Mutating a minibinder against a Dehalococcoides MarR regulator

A phenylalanine in a loop near the target's C-terminus stands out at this site, with the middle helix of the starting binder laid against its ring. The target is a MarR family transcriptional regulator from Dehalococcoides, possibly one domain of it, and the binder is a three-helix design of 63 residues. Every structure and outcome here is predicted, and none rests on a binding measurement.

Target: MTHTLKLSTFDIWGIIMQARAVAYNVRRKELIEQDLTPEQAGILSILHKGKNRIITPALIAKEYLREPHTISVILKRMEEKGLIALNKNLTRRNMIRVTLTEKGDAARADAFRLDRTSKLFKNLSDDETKTLYSLLTKVMANAAEALAESESDANRDLSIFHEYDNKIQSENFP

Starting binder: MLSEEDLAFLADYGAFDGILTKAAKEAYYIAKKKGMSPEDIPKYVEKAIDYAFEKMIKSLEKN

The two are predicted to dock like this:
Amino acid sequence: MTHTLKLSTFDIWGIIMQARAVAYNVRRKELIEQDLTPEQAGILSILHKGKNRIITPALIAKEYLREPHTISVILKRMEEKGLIALNKNLTRRNMIRVTLTEKGDAARADAFRLDRTSKLFKNLSDDETKTLYSLLTKVMANAAEALAESESDANRDLSIFHEYDNKIQSENFP
Amino acid sequence: MLSEEDLAFLADYGAFDGILTKAAKEAYYIAKKKGMSPEDIPKYVEKAIDYAFEKMIKSLEKN
């Protein structure tokens, strides 16, 4: 009789937690070589992707889903390292624009070579990668029910998903 | 499709956890209010997660 691996819910939860921890440590180790934290690498990527627009600490805090003070501390450290510039926008008084320096752009490029992180997935085919993504998103979708039952949220922001839902209801916007 | 770099960016960003959790919870609430079947709710939420990924990237790249 061939073995059928039967995994409990707790077994699956456990391997996800371990896989996350291992993947995070691999990424952190490769970023240390660039004297970066994951948050700093993420901010460098935001600035790179947003080079054609004005990026402010408030925008970063919103996209990072973090308190503005926390973002301000990170940005000051990045400025001290020469990775970014904090410029008061002389056209709009009291607005701070965050921009990449040449050093910051080079650090971003190095951080996203993914020399160590890419090795986590080398033995996965494209189909296996797509399946992994699909399976993980199913797990995340199931978590929504559990999280929704734990709390009533009087200030629940539904605006982004009303947009999504309206788009689906209208079927297309030709 | 998100590139390997875009996925690493989202994971590094930390907001990945927050944005996806928020997307999943809000999509679930909407699906329940609409009376979707148990088979359809997970599919709806999965698509909302994909939408959240794409919207974040697009917001950074455009105006």
């Amino acid at each position: 009789m061939t073995h059928t691996l039967k995994l409990s819910t707790f077994d699956i939860w456990g391997i996800i937690m371990q896989a996350r921890a291992v993947a995070y440590n691999v990424r952190r180790k490769e970023l240390i070589e660039q004297d970066l934290t994951p948050e700093q690498a993420g901010i460098l990527s935001i600035l790179h992707k947003g080079k054609n627009r004005i990026i402010t600490p408030a925008l970063i805090a919103k996209e990072y889903l973090r308190e503005p003070h926390t973002i301000s501390v990170i940005l000051k450290r990045m400025e001290e390292k020469g990775l970014i510039a904090l410029n008061k926008n002389l056209t709009r008084r009291n607005m701070i624009r965050v921009t990449l320096t040449e050093k910051g752009d080079a650090a971003r490029a190095d951080a996203f070579r993914l020399d160590r992180t890419s090795k986590l997935f080398k033995n996965l085919s494209d189909d296996e990668t797509k399946t992994l993504y699909s399976l993980l998103t199913k797990v995340m979708a199931n978590a929504a029910e559990a999280l929704a039952e734990s709390e009533s949220d009087a200030n629940r922001d539904l605006s982004i998903f009303h947009e999504y839902d309206n788009k689906i209801q209208s079927e297309n916007f030709p | 499709m998100l590139s390997e770099e875009d996925l690493a960016f989202l994971a590094d960003y930390g907001a990945f956890d927050g944005i996806l959790t928020k997307a999943a919870k809000e999509a679930y609430y909407i699906a329940k209010k609409k009376g979707m079947s148990p088979e359809d709710i997970p599919k709806y939420v999965e698509k909302a997660i994909d939408y959240a990924f794409e919207k974040m990237i697009k917001s950074l790249e455009k105006n």

That phenylalanine is the target's Phe161. Each step mutates the binder and compares the result with the current lead, the best design so far.

Step 1 is p.Tyr29Glu, in helix 2, where the tyrosine rests against the target's Leu158. The predicted effect is negative, and the starting design stays. No reliable pose emerges. Losing the ring may matter, as may bringing a negative charge toward an acidic stretch of the target.

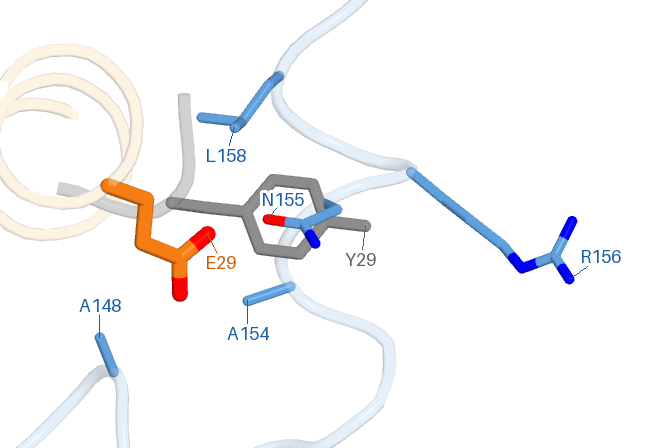
The site of p.Tyr29Glu near target Arg156 and Leu158, with the old side chain gray, the new one orange and target residues blue. Dashes in these pictures mark polar contacts in a single prediction; the text counts only contacts that most of the models share.

Step 2, p.Val45Ile, enlarges a helix 3 residue that touches target Ala141. This has a positive predicted effect and becomes the current lead. Isoleucine meets the same alanine, and its extra carbon probably fills the space over that small side chain better. Contacts also shift elsewhere, with binder Glu5 gaining a hydrogen bond to target Ser45.

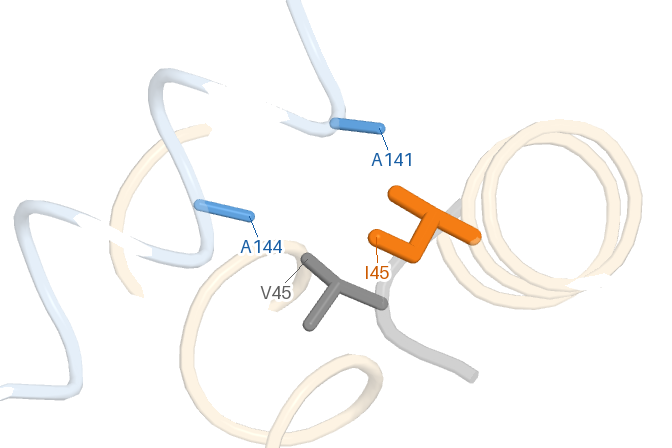
The p.Val45Ile mutation beside target Ala141 and Ala144.

In step 3, p.Tyr51Phe removes the hydroxyl from a helix 3 ring that has no consistent target contact in the current lead. The predicted effect is neutral, so it is not kept. Phenylalanine lies against target Glu163, Tyr164 and Lys167, while binder Thr21 leaves target Leu147. The hydroxyl appears dispensable.

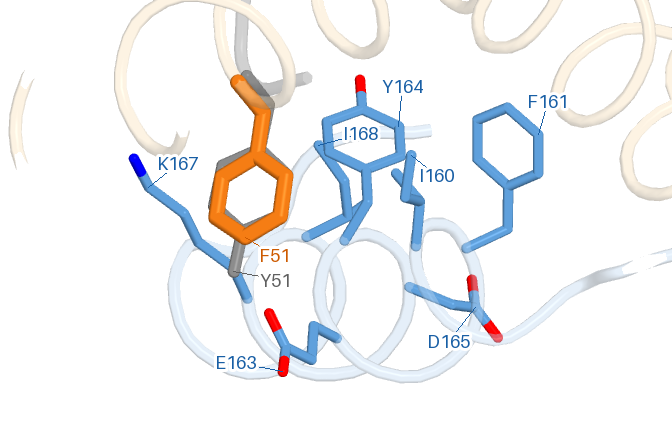
The p.Tyr51Phe mutation with target Glu163, Tyr164 and Lys167.

Step 4 reverses a charge in helix 1 with p.Glu4Lys, where the glutamate only grazes target Leu114. Here the predicted effect is positive, and the mutation is carried forward. Lysine hydrogen-bonds to the backbone of target Arg113 and lies along Leu114. It probably helps by offering a donor to a backbone carbonyl, which glutamate cannot do.

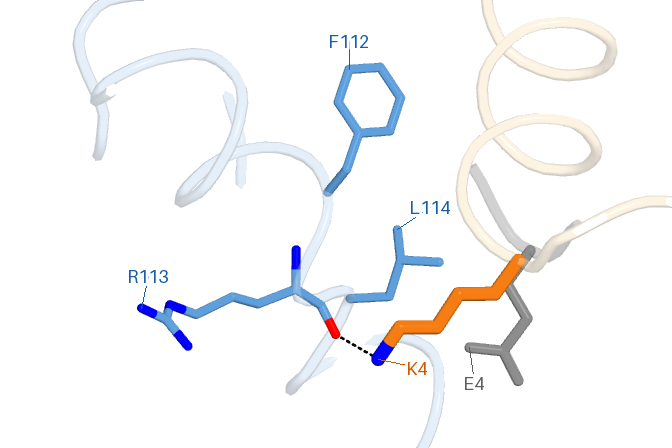
The p.Glu4Lys mutation next to target Arg113 and Leu114.

Step 5 is p.Ala8Leu, a turn further along, where alanine sits against target Phe112 and Leu114. The predicted effect is strongly negative, and alanine stays. The binder can no longer be placed with confidence. Although leucine suits these nonpolar neighbours chemically, there is probably too little room for it.

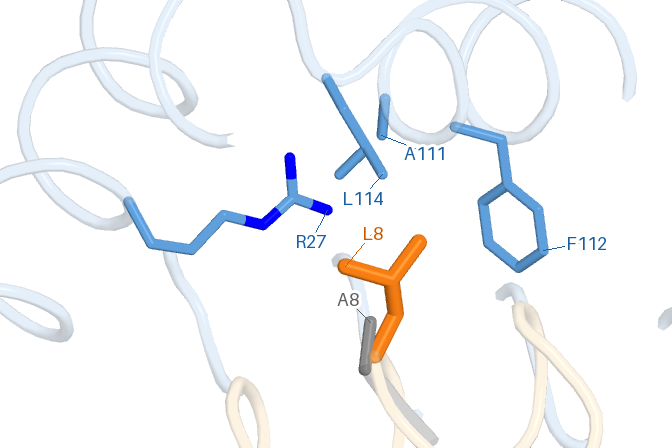
The site of p.Ala8Leu with target Phe112 and Leu114.

Step 6 tries p.Tyr29Arg, with the tyrosine now touching target Arg156 and Leu158. The predicted effect is neutral, leaving the current lead in place. Arginine contacts target Ala148 and forms a salt bridge with Asp153, but it comes close to the like charge of Arg156, and binder Lys22 loses its bridge to target Asp157. Gains and losses seem to cancel. Since arginine is tolerated, glutamate's trouble here was probably more than the missing ring.

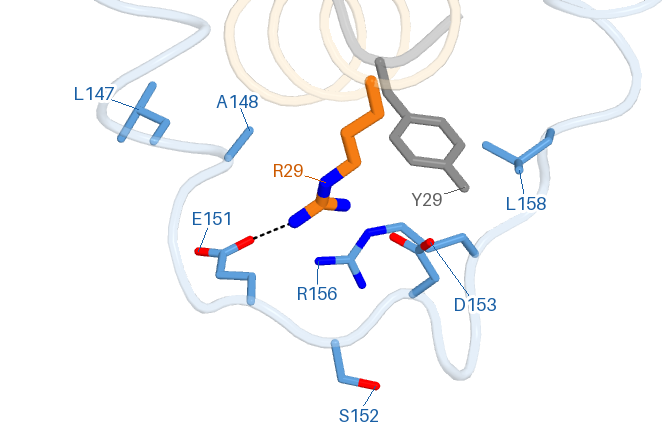
The p.Tyr29Arg mutation among target Ala148, Asp153, Arg156 and Leu158.

Step 7, p.Glu61Phe, replaces a residue at the end of helix 3 that leans on target Lys49. Its predicted effect is negative, and it is dropped. The ring reaches target Ile46, Gly50 and Ile55, and its backbone hydrogen-bonds to Arg53. However, binder Ser59 loses its own bond to that arginine and binder Leu60 leaves target Lys49. Accommodating the ring may displace the helix end.

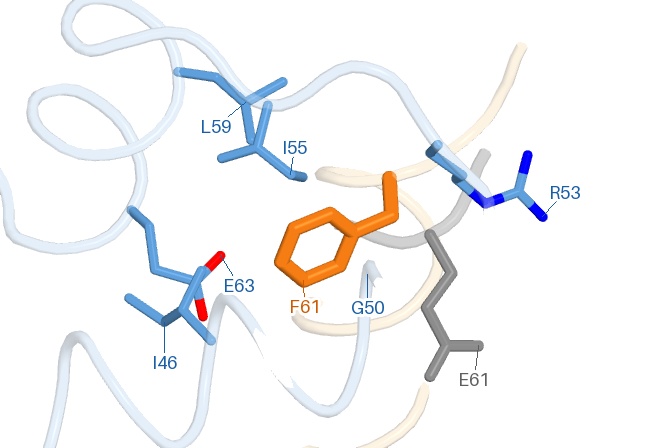
The p.Glu61Phe mutation near target Ile46, Gly50, Arg53 and Ile55, with the old binder overlaid on the new pose.

Step 8 makes p.Lys43Glu in helix 3, where lysine just brushes target Pro174. The predicted effect comes out negative, so lysine remains. Glutamate finds no lasting partner on the target, and the contacts do not explain the decline.

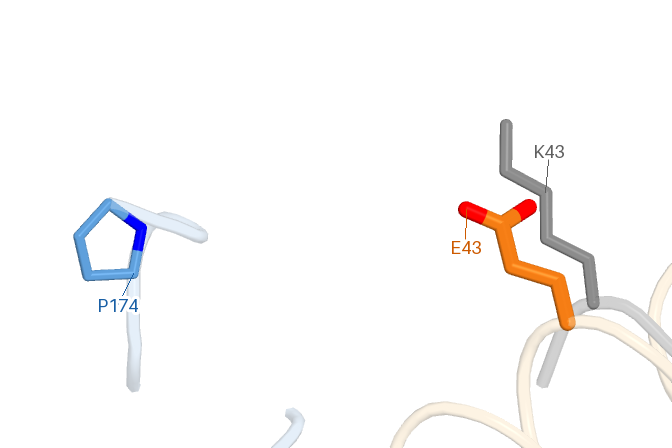
The p.Lys43Glu mutation near target Pro174.

Step 9 shortens a helix 2 side chain with p.Glu26Asp. The glutamate lies against target Leu158, Ile160 and Phe161, hydrogen-bonds to the backbone of the last two, and sits near the like-charged Asp157. The predicted effect is neutral, and glutamate is retained. Aspartate still touches Leu158 and Phe161 but gives up the backbone bonds. Escaping the repulsion may compensate, as may a new hydrogen bond from binder Tyr44 to target Asp165.

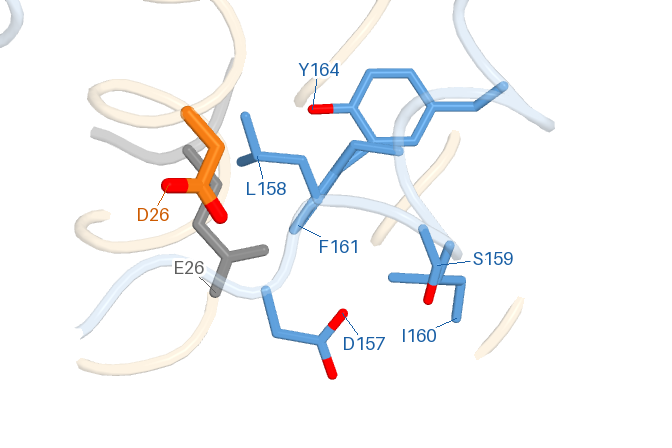
The p.Glu26Asp mutation against the target loop from Asp157 to Phe161.

Step 10 is p.Glu5Gln. This helix 1 glutamate forms a salt bridge with target Arg108, hydrogen-bonds to Ser45 and touches Phe112. With a neutral predicted effect, the mutation is set aside. Glutamine keeps only the Phe112 contact, while binder Asp12 and Asp17 gain polar links to target Tyr24 and Arg20, respectively. The original salt bridge seems replaceable.

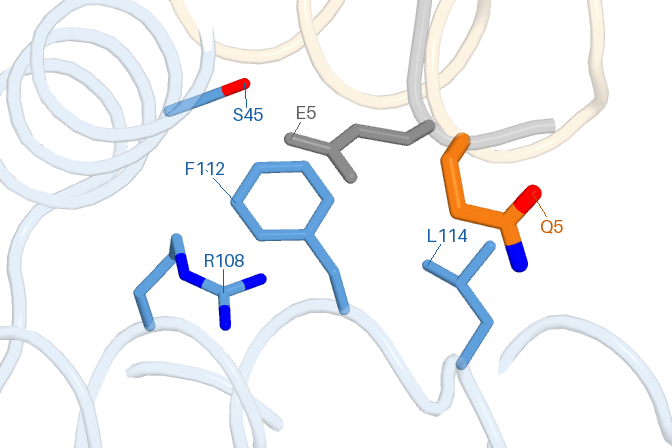
The p.Glu5Gln mutation with target Ser45, Arg108 and Phe112.

In step 11, p.Tyr44Gly removes a helix 3 ring that rests on target Ile168 and Phe173. The predicted effect is negative, and the current lead stands. Glycine hardly reaches Phe173, and binder Glu26 loses its bonds to the target backbone, although binder Tyr28 and Tyr29 gain contacts. Lost nonpolar packing is a likely cause, and glycine may also loosen the helix.

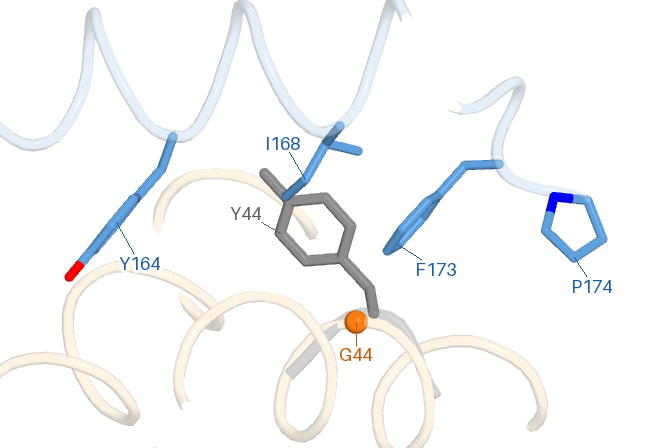
The p.Tyr44Gly mutation beside target Ile168 and Phe173.

Step 12 combines p.Tyr29Arg with p.Lys62Asn. Tyr29 touches target Arg156 and Leu158, while Lys62, in the binder's tail, makes a backbone hydrogen bond to target Arg53. Together they have a neutral predicted effect, and neither is kept. The arginine now pairs with target Glu151 and hydrogen-bonds to the Ala148 backbone, and the asparagine only skims Arg53. As the arginine alone was also neutral, the bond from position 62 probably contributes little.

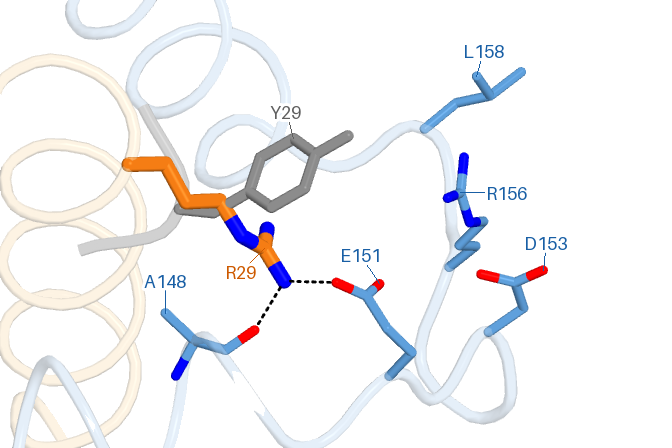
The p.Tyr29Arg mutation with target Ala148, Glu151, Arg156 and Leu158.

Step 13 is p.Lys22Tyr, in helix 2. The lysine forms a salt bridge with target Asp157, hydrogen-bonds to Ser159 and touches Ile160. In prediction the effect is neutral, so lysine stays. Tyrosine exchanges these contacts for one with target Phe161, suggesting that aromatic packing can roughly replace the polar links.

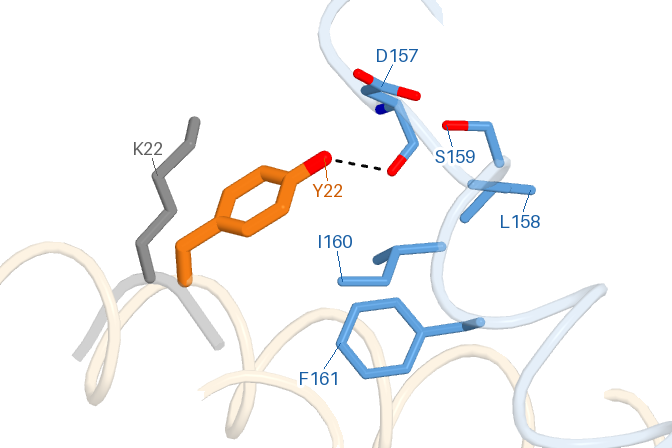
The p.Lys22Tyr mutation by target Asp157, Ser159, Ile160 and Phe161.

Step 14, p.Leu60Glu, changes a late helix 3 residue that lies against target Lys49 and Glu63 and makes a backbone hydrogen bond to Arg53. A strongly negative predicted effect rules it out. The complex has no dependable pose. Leucine probably covers the nonpolar stems of these side chains, whereas a carboxylate would be partly buried beside Glu63.

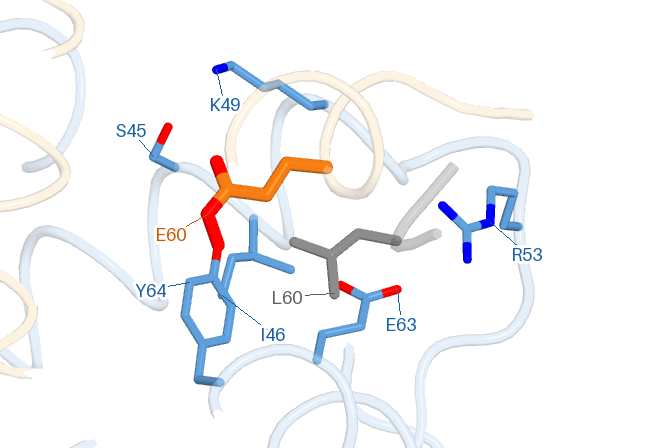
The site of p.Leu60Glu among target Lys49, Arg53 and Glu63.

Step 15 brings p.Ala15Ile to the loop after helix 1, where alanine lightly touches target Leu65. The predicted effect is negative, and the mutation is discarded. Isoleucine makes only glancing contact with target Tyr64 and Arg66, and binder Leu60 slips off target Lys49. The branched side chain may disturb the loop while adding little packing.

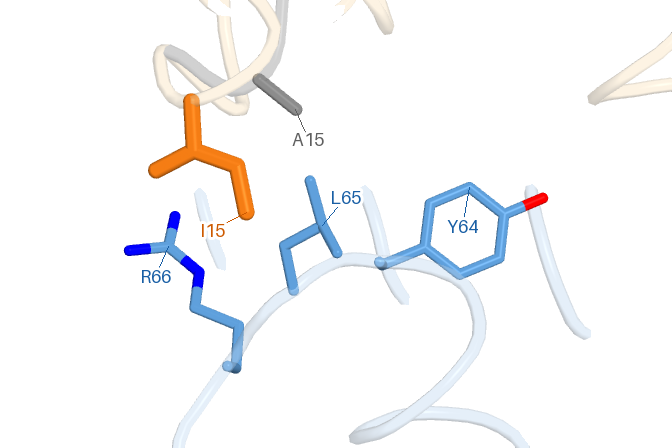
The p.Ala15Ile mutation near target Tyr64, Leu65 and Arg66.

Step 16 is p.Glu26Ile, replacing the glutamate that lies along the target loop and bonds to the backbone of Ile160 and Phe161. The predicted effect is strongly negative, so glutamate stays. No trustworthy pose is found. Aspartate lost the same bonds without penalty, so the likelier problem is a branched, nonpolar side chain facing the loop's polar backbone.

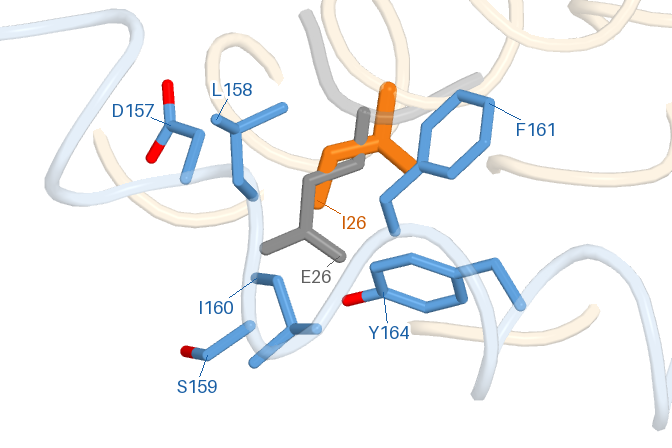
The site of p.Glu26Ile with target Leu158, Ile160 and Phe161.

Step 17 makes p.Lys47Arg in helix 3, where lysine has only faint contact with target Tyr164 and Phe173. The predicted effect is positive, giving a new current lead. Arginine forms a salt bridge with target Glu171 and lies against Phe173, and binder Tyr44 gains a hydrogen bond to target Asp165. The longer reach and flat guanidinium group plausibly suit this acidic, aromatic end of the target.

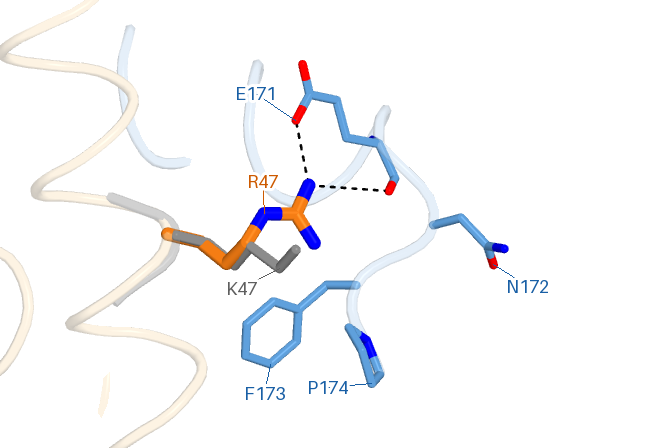
The p.Lys47Arg mutation with target Glu171 and Phe173.

Step 18, p.Pro42Thr, alters the start of helix 3, where proline nestles against target Thr137, Lys138 and Ala141. Its predicted effect is strongly negative, and proline is retained. Threonine keeps the first two contacts but loses Ala141, and distant contacts from binder Tyr13 and Leu60 also go. Proline may both fit this surface and fix the angle of the helix.

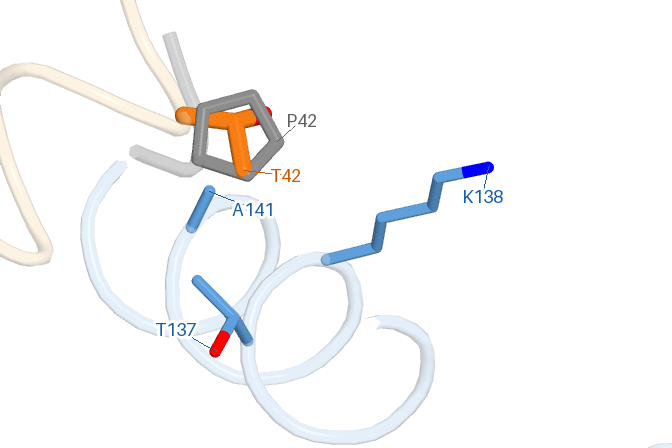
The p.Pro42Thr mutation against target Thr137, Lys138 and Ala141.

Step 19 pairs p.Tyr13Thr with p.Tyr51Phe. Tyr13, in the first loop, touches and hydrogen-bonds to target Tyr64 and Arg66, while Tyr51 now rests on target Tyr164 and Lys167. For the pair the predicted effect is positive, and both are kept. Threonine sits against target Pro38, Glu39 and Tyr64, and phenylalanine preserves its predecessor's contacts. The smaller residue at 13 may let the loop settle better. Still, it was not tried alone, and p.Tyr51Phe was neutral only in an earlier lead, so the credit cannot be assigned.

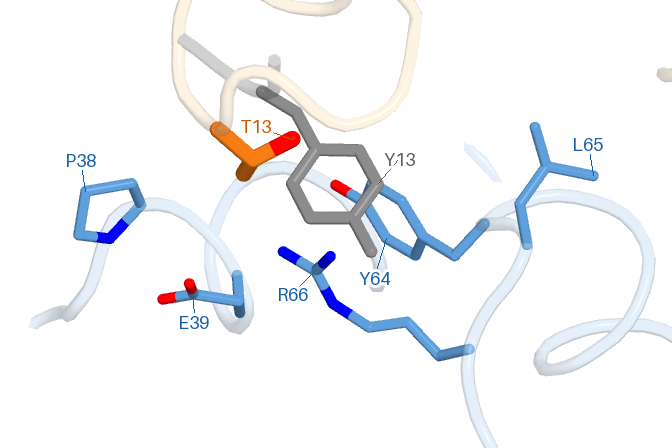
The p.Tyr13Thr mutation among target Pro38, Glu39, Tyr64 and Arg66.

This is the best design overall, carrying p.Glu4Lys, p.Tyr13Thr, p.Val45Ile, p.Lys47Arg and p.Tyr51Phe. It is predicted to be far better than the start, with a confidently modelled interface.

Final binder: MLSKEDLAFLADTGAFDGILTKAAKEAYYIAKKKGMSPEDIPKYIERAIDFAFEKMIKSLEKN

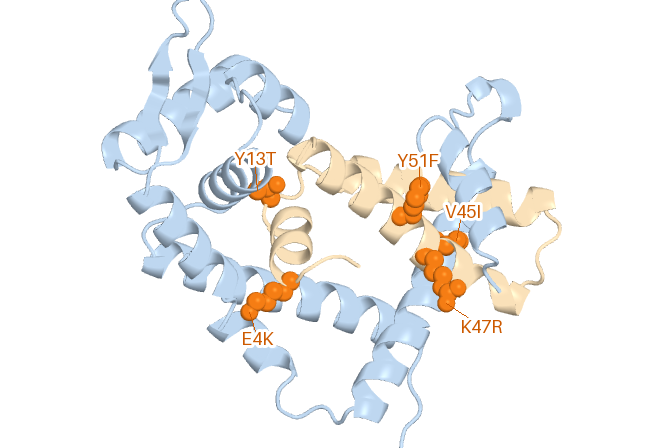
The final complex, with the target pale blue, the binder pale orange and the side chains that differ from the start as orange spheres.

The predictions favor a binder that fits this target closely at a few nonpolar spots. These call for a small Ala8 against target Phe112 and Leu114, Pro42 and Ile45 over target Ala141, an aromatic Tyr44 by target Ile168 and Phe173, and Leu60 beside target Lys49 and Glu63. The target's Phe161 loop accepts glutamate or aspartate from binder position 26.

At the edges, the predictions favor Lys4 reaching the target's Arg113 backbone and Arg47 against target Phe173. That arginine's salt bridge is absent from the final model, so its packing looks the more durable feature. Thr13 and Phe51 are favored as a pair, and binder positions 5, 22 and 62 tolerate the substitutions tried. The changes to avoid in the binder are added bulk at 8, 15 or 61, isoleucine at 26, glutamate at 29, 43 or 60, and the loss of Pro42 or the Tyr44 ring.